Engineer: The target is MepB protein from Bacillota: MDDKNFIRYIGDYRVHDSSIETILQNEDIIQVYLISNENEKIIVTFIDVKSMKSNRPEGMILYSISEMKEQPPFRKFIFVNWDEDNDASLEIIAKDCIFNN

The starting nanobody, numbered sequentially along its chain, is: DVQLVESGGGVVQPGGSLRLSCVASGYTVSDVKNGWYRQAPGKEREKVAHIKRFDRTTYADSAKGRFTISRDESKNTVYLQMNSLRPEDTAAYYCRATNLVFKVYYWGQGTLVTVSS

Analyst: All structures and binding outcomes here are computed predictions, not assay measurements.

Engineer: What does G26S/T28I/S30I/L100Y do to the binder?

Analyst: It is predicted to bind worse. In the starting design, CDR1's Ser30 rests against target Phe6, and CDR3's Leu100 against target Tyr63, Trp82 and Glu84. The candidate has no reliable pose, so the cause is unclear.

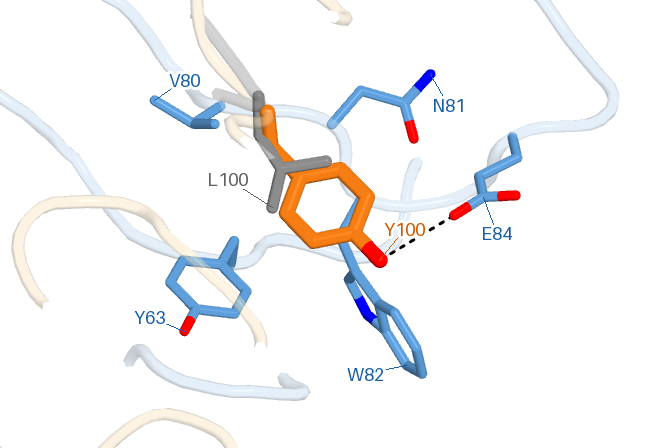
L100Y is shown near target Tyr63, Trp82 and Glu84, with the old side chain gray, the new one orange and target residues blue. Each close-up shows one of several predicted models, with close polar atoms joined by dashes; a bond that most other predictions lack is treated as absent in the text.

Engineer: How about S30L/K52T/R56L/V101F?

Analyst: Predicted binding is much weaker. Lys52 and Arg56 in CDR2 both form salt bridges with target Asp17, which neutral replacements cannot do. That may contribute, though the new contacts are uncertain.

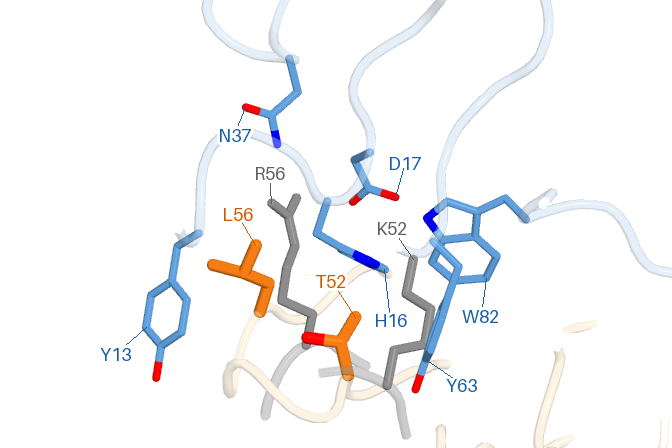
K52T and R56L appear beside target His16, Asp17 and Tyr63.

Engineer: And L100F alone?

Analyst: Predicted affinity falls sharply. No dependable pose emerges, but a rigid, larger ring may not fit where leucine meets target Tyr63 and Trp82.

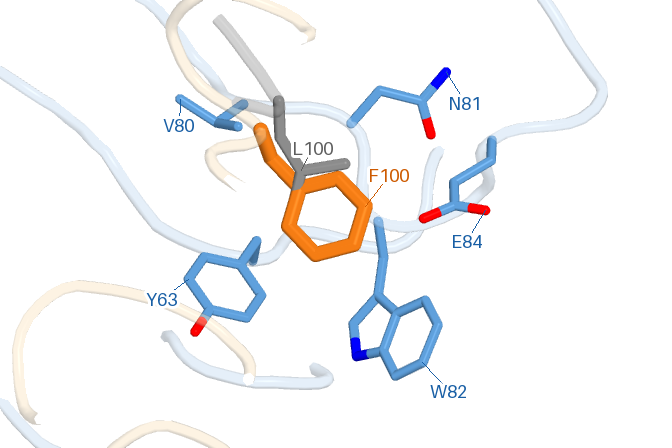
L100F is drawn with target Tyr63, Trp82 and Glu84.

Engineer: What happens with Y27H/K52Q/R53N/Y106W?

Analyst: It comes out behind in the prediction. It removes the charge pairing with target Asp17 and shortens binder residue 53, which lies against target Tyr9, His16 and Tyr63. Without a trustworthy pose, both explanations remain guesses.

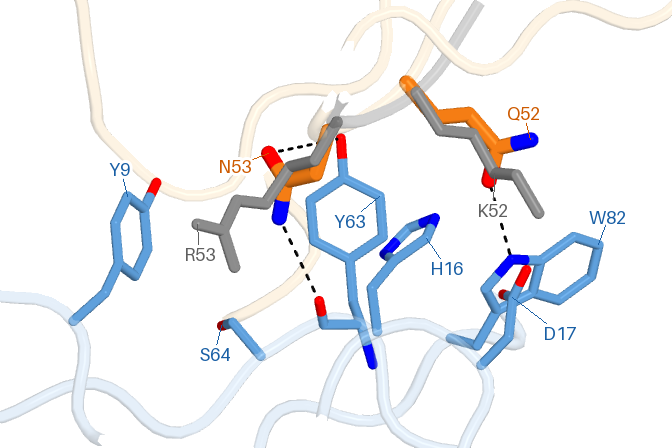
R53N and K52Q appear near target Tyr9, His16, Asp17 and Tyr63.

Engineer: What about F102Y?

Analyst: Predicted affinity rises, making this candidate the incumbent. Phe102 in CDR3 touches target Met1, whereas tyrosine contacts target Asp3 and hydrogen-bonds to it. The added hydroxyl plausibly suits that acidic neighbor, even though binder Lys103 stops resting against target Glu84.

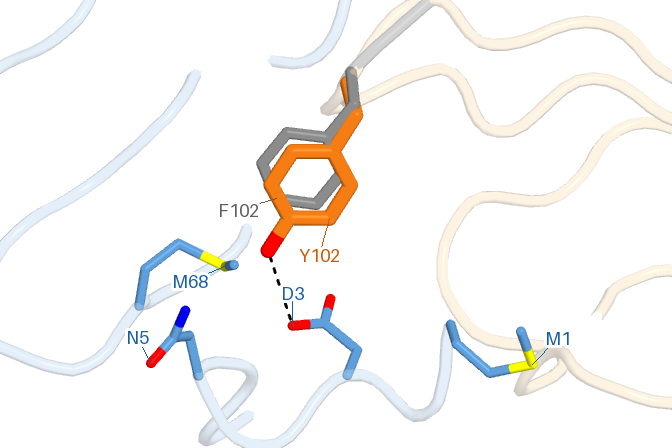
F102Y is shown with target Met1, Asp3 and Met68.

Engineer: Suppose G26E/R53N/F54I/L100F is added to that.

Analyst: The candidate is predicted to bind far worse. It repeats L100F, already unfavorable alone, and removes the Phe54 ring that meets target Tyr13 and His16. Its placement is too uncertain to say more.

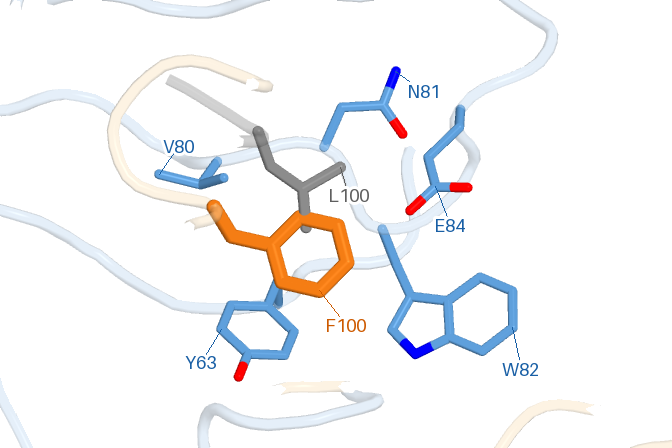
L100F appears among target Tyr63, Val80, Trp82 and Glu84.

Engineer: How does V29L/K33D/K52V/L100V fare?

Analyst: Predicted affinity drops steeply. In the incumbent, Lys33 of CDR1 pairs with target Glu84 and hydrogen-bonds to the target's Trp82 backbone. Aspartate could repel that glutamate, and Val52 cannot pair with target Asp17, but no reliable pose confirms either explanation.

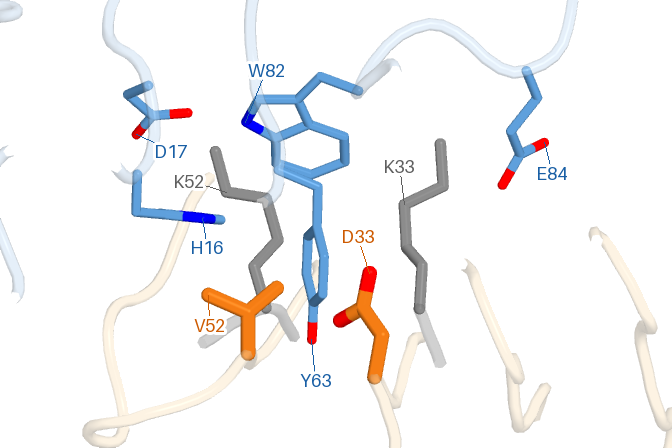
K52V and K33D are drawn with target Asp17, Trp82 and Glu84.

Engineer: And D31L/K52Y/R56K/K103R?

Analyst: Predicted binding is stronger, and all four mutations carry forward. Binder residue 31 trades hydrogen bonds with target Tyr9, Ser64 and Ser66 for packing against target Asp3, Phe6 and Tyr9. Tyr52 gives up the salt bridge and lies against target Tyr63 and Trp82, while Lys56 still pairs with target Asp17. Arg103 bonds to the target backbone at Asp83 and Glu84 as well as Asn86. Covering aromatic surface may help, but no single mutation can be credited.

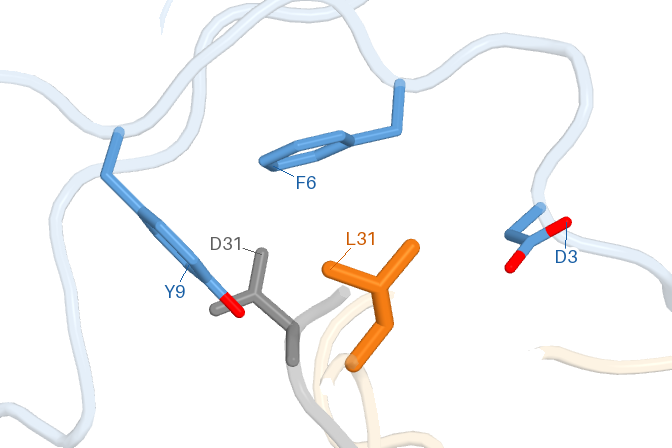
D31L is shown near target Asp3, Phe6 and Tyr9, with the old binder laid onto the new pose.

Engineer: What does L100H do from there?

Analyst: It lands far behind in the prediction. Leucine sits against target Tyr63 and Trp82, but histidine meets target Phe6 instead, and binder Thr98 loses its hold on target Glu84. A polar ring seems poorly suited to leucine's site.

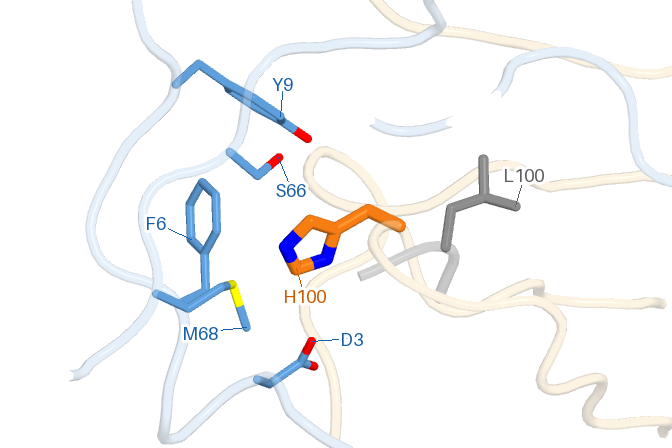
L100H appears near target Asp3, Phe6 and Tyr9, with the old binder overlaid on the new pose.

Engineer: What about T28I/Y52T/F54Y/Y102A?

Analyst: This is predicted to bind much worse. Ile28 loses threonine's hydrogen bonds to target Asp3. Thr52 bonds to target His16 but leaves target Trp82, and Ala102 no longer reaches target Met1 or Met68. Tyr54 keeps phenylalanine's partners, so the other mutations look likelier causes.

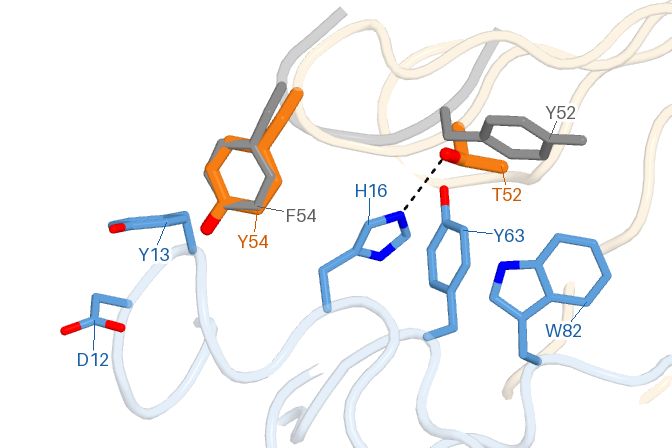
Y52T and F54Y are drawn beside target Tyr13, His16, Tyr63 and Trp82.

Engineer: And Y102I by itself?

Analyst: Predicted affinity falls. In this incumbent, Tyr102 lies against target Met1 and Met68, while isoleucine contacts target Asp2 instead. The shorter, branched side chain probably cannot cover the same surface.

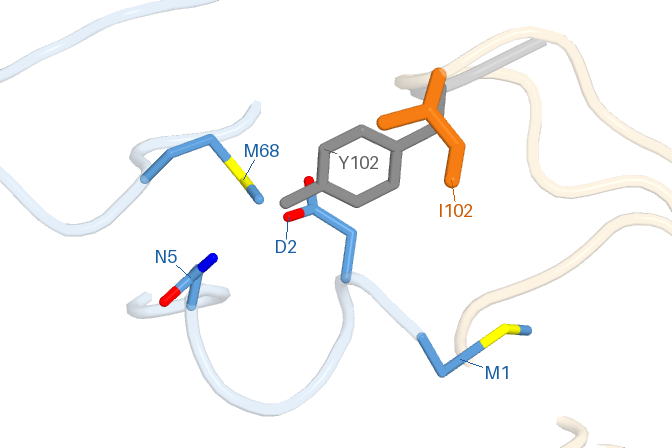
Y102I is shown with target Met1, Asp2 and Met68.

Engineer: How does Y52G compare?

Analyst: Predicted binding is far weaker. Glycine only grazes target Tyr63 and loses target Trp82, and binder Thr28 also loses a backbone hydrogen bond to target Asp3. This single mutation suggests that the tyrosine ring is an important support.

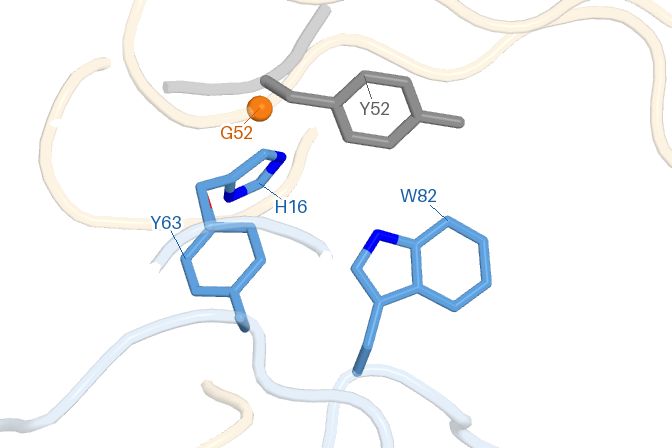
Y52G appears next to target His16, Tyr63 and Trp82.

Engineer: What comes of Y27R/T98H/Y102H/R103Q?

Analyst: It trails the incumbent by a wide margin in the prediction. It replaces three CDR3 contact residues: Thr98 at target Glu84, Tyr102 at target Met1 and Met68, and Arg103 along the target backbone. Disturbing them together may be costly, though the new pose is unresolved.

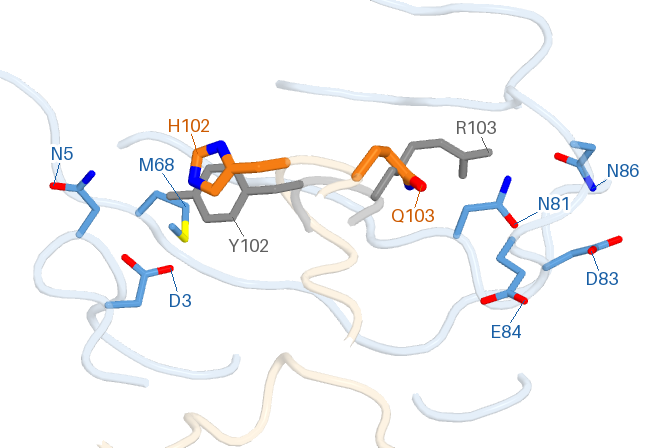
R103Q and Y102H are drawn with target Met68, Asp83, Glu84 and Asn86.

Engineer: And T28R/R53L/F54Y/T98A?

Analyst: Predicted affinity rises greatly, and this becomes the incumbent. Arg28 keeps hydrogen bonding to target Asp3 and adds a salt bridge. Leu53 retains arginine's contacts with target Tyr9, His16 and Tyr63, suggesting that charge is unnecessary there. Tyr54 stays against target Tyr13 and His16, while Ala98 gives up a hydrogen bond to target Glu84. The new charge pair is a plausible contributor, but it is not isolated.

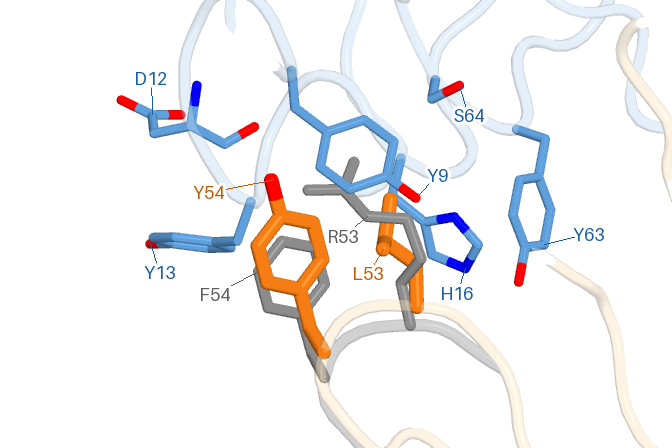
R53L and F54Y appear with target Tyr9, Tyr13, His16 and Tyr63.

Engineer: What if Y27F/R28Y/K56R/V101F follows?

Analyst: The candidate is predicted to bind far worse. Tyr28 still touches target Asp3 but lacks the salt bridge, a possible cause. Arg56 gains a hydrogen bond to target His16 and Phe101 reaches target Ile78, so added contacts do not guarantee a gain.

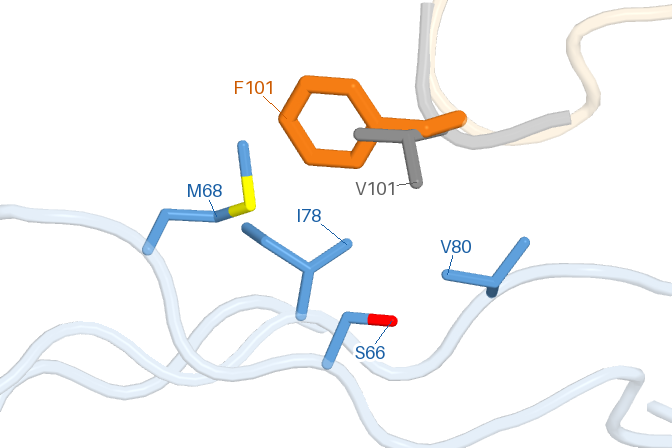
V101F is shown among target Met68, Ile78 and Val80.

Engineer: How about Y27S/R28N/N99G/Y105N?

Analyst: It comes out far behind in the prediction. Asn28 keeps only a backbone hydrogen bond to target Asp3, binder residues 27 and 99 leave target Met1, and residue 105 leaves target Glu84. New CDR3 backbone bonds to target Asp2 apparently do not compensate.

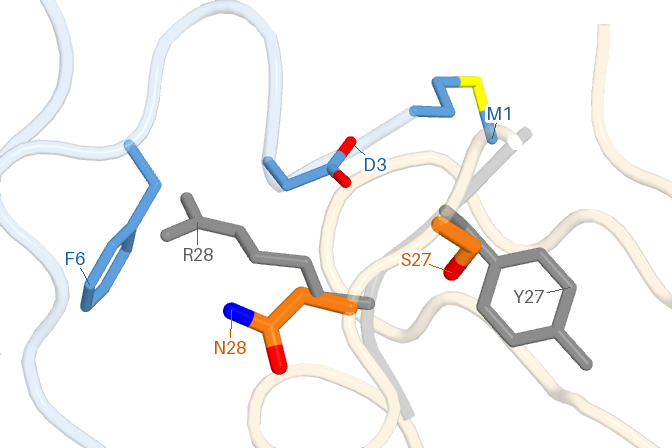
R28N and Y27S are drawn near target Met1, Asp3 and Phe6.

Engineer: Which design is best overall?

Analyst: The one carrying T28R/D31L/K52Y/R53L/F54Y/R56K/T98A/F102Y/K103R, which is predicted to bind far better than the start: DVQLVESGGGVVQPGGSLRLSCVASGYRVSLVKNGWYRQAPGKEREKVAHIYLYDKTTYADSAKGRFTISRDESKNTVYLQMNSLRPEDTAAYYCRAANLVYRVYYWGQGTLVTVSS

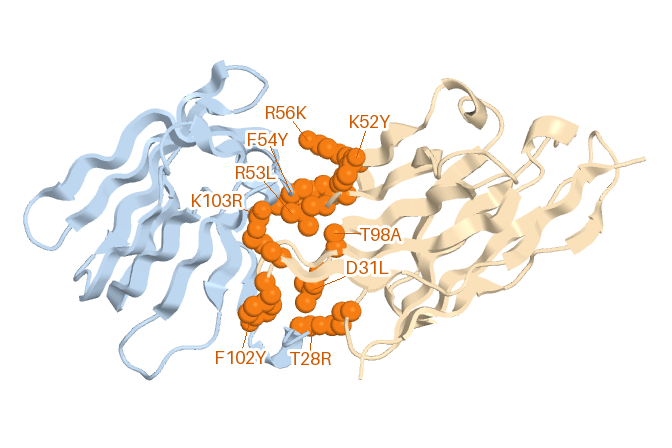
The final complex has the target in pale blue and the binder in pale orange, with side chains that differ from the start as orange spheres.

Engineer: So what does this target want from a binder?

Analyst: The predictions favor hydrophobic packing on the target's aromatic residues, with positive charges facing its acidic ones. The clearest evidence, from single mutations, supports binder Leu100 and Tyr52 against target Tyr63 and Trp82, and Tyr102 near the target's N-terminus and Met68.

Grouped mutations suggest leucines at binder positions 31 and 53 beside target Tyr9, and an aromatic ring at 54 against target Tyr13 and His16. They also favor Arg28 for target Asp3, Lys56 for target Asp17 and Arg103 for the backbone around target Glu84, whose side chain pairs with binder Lys33 and Arg96.

The predictions disfavor rings at binder position 100, and stripping the ring from 52 or 102. Less certainly, they argue against removing the positive charge at 28 or reversing it at 33.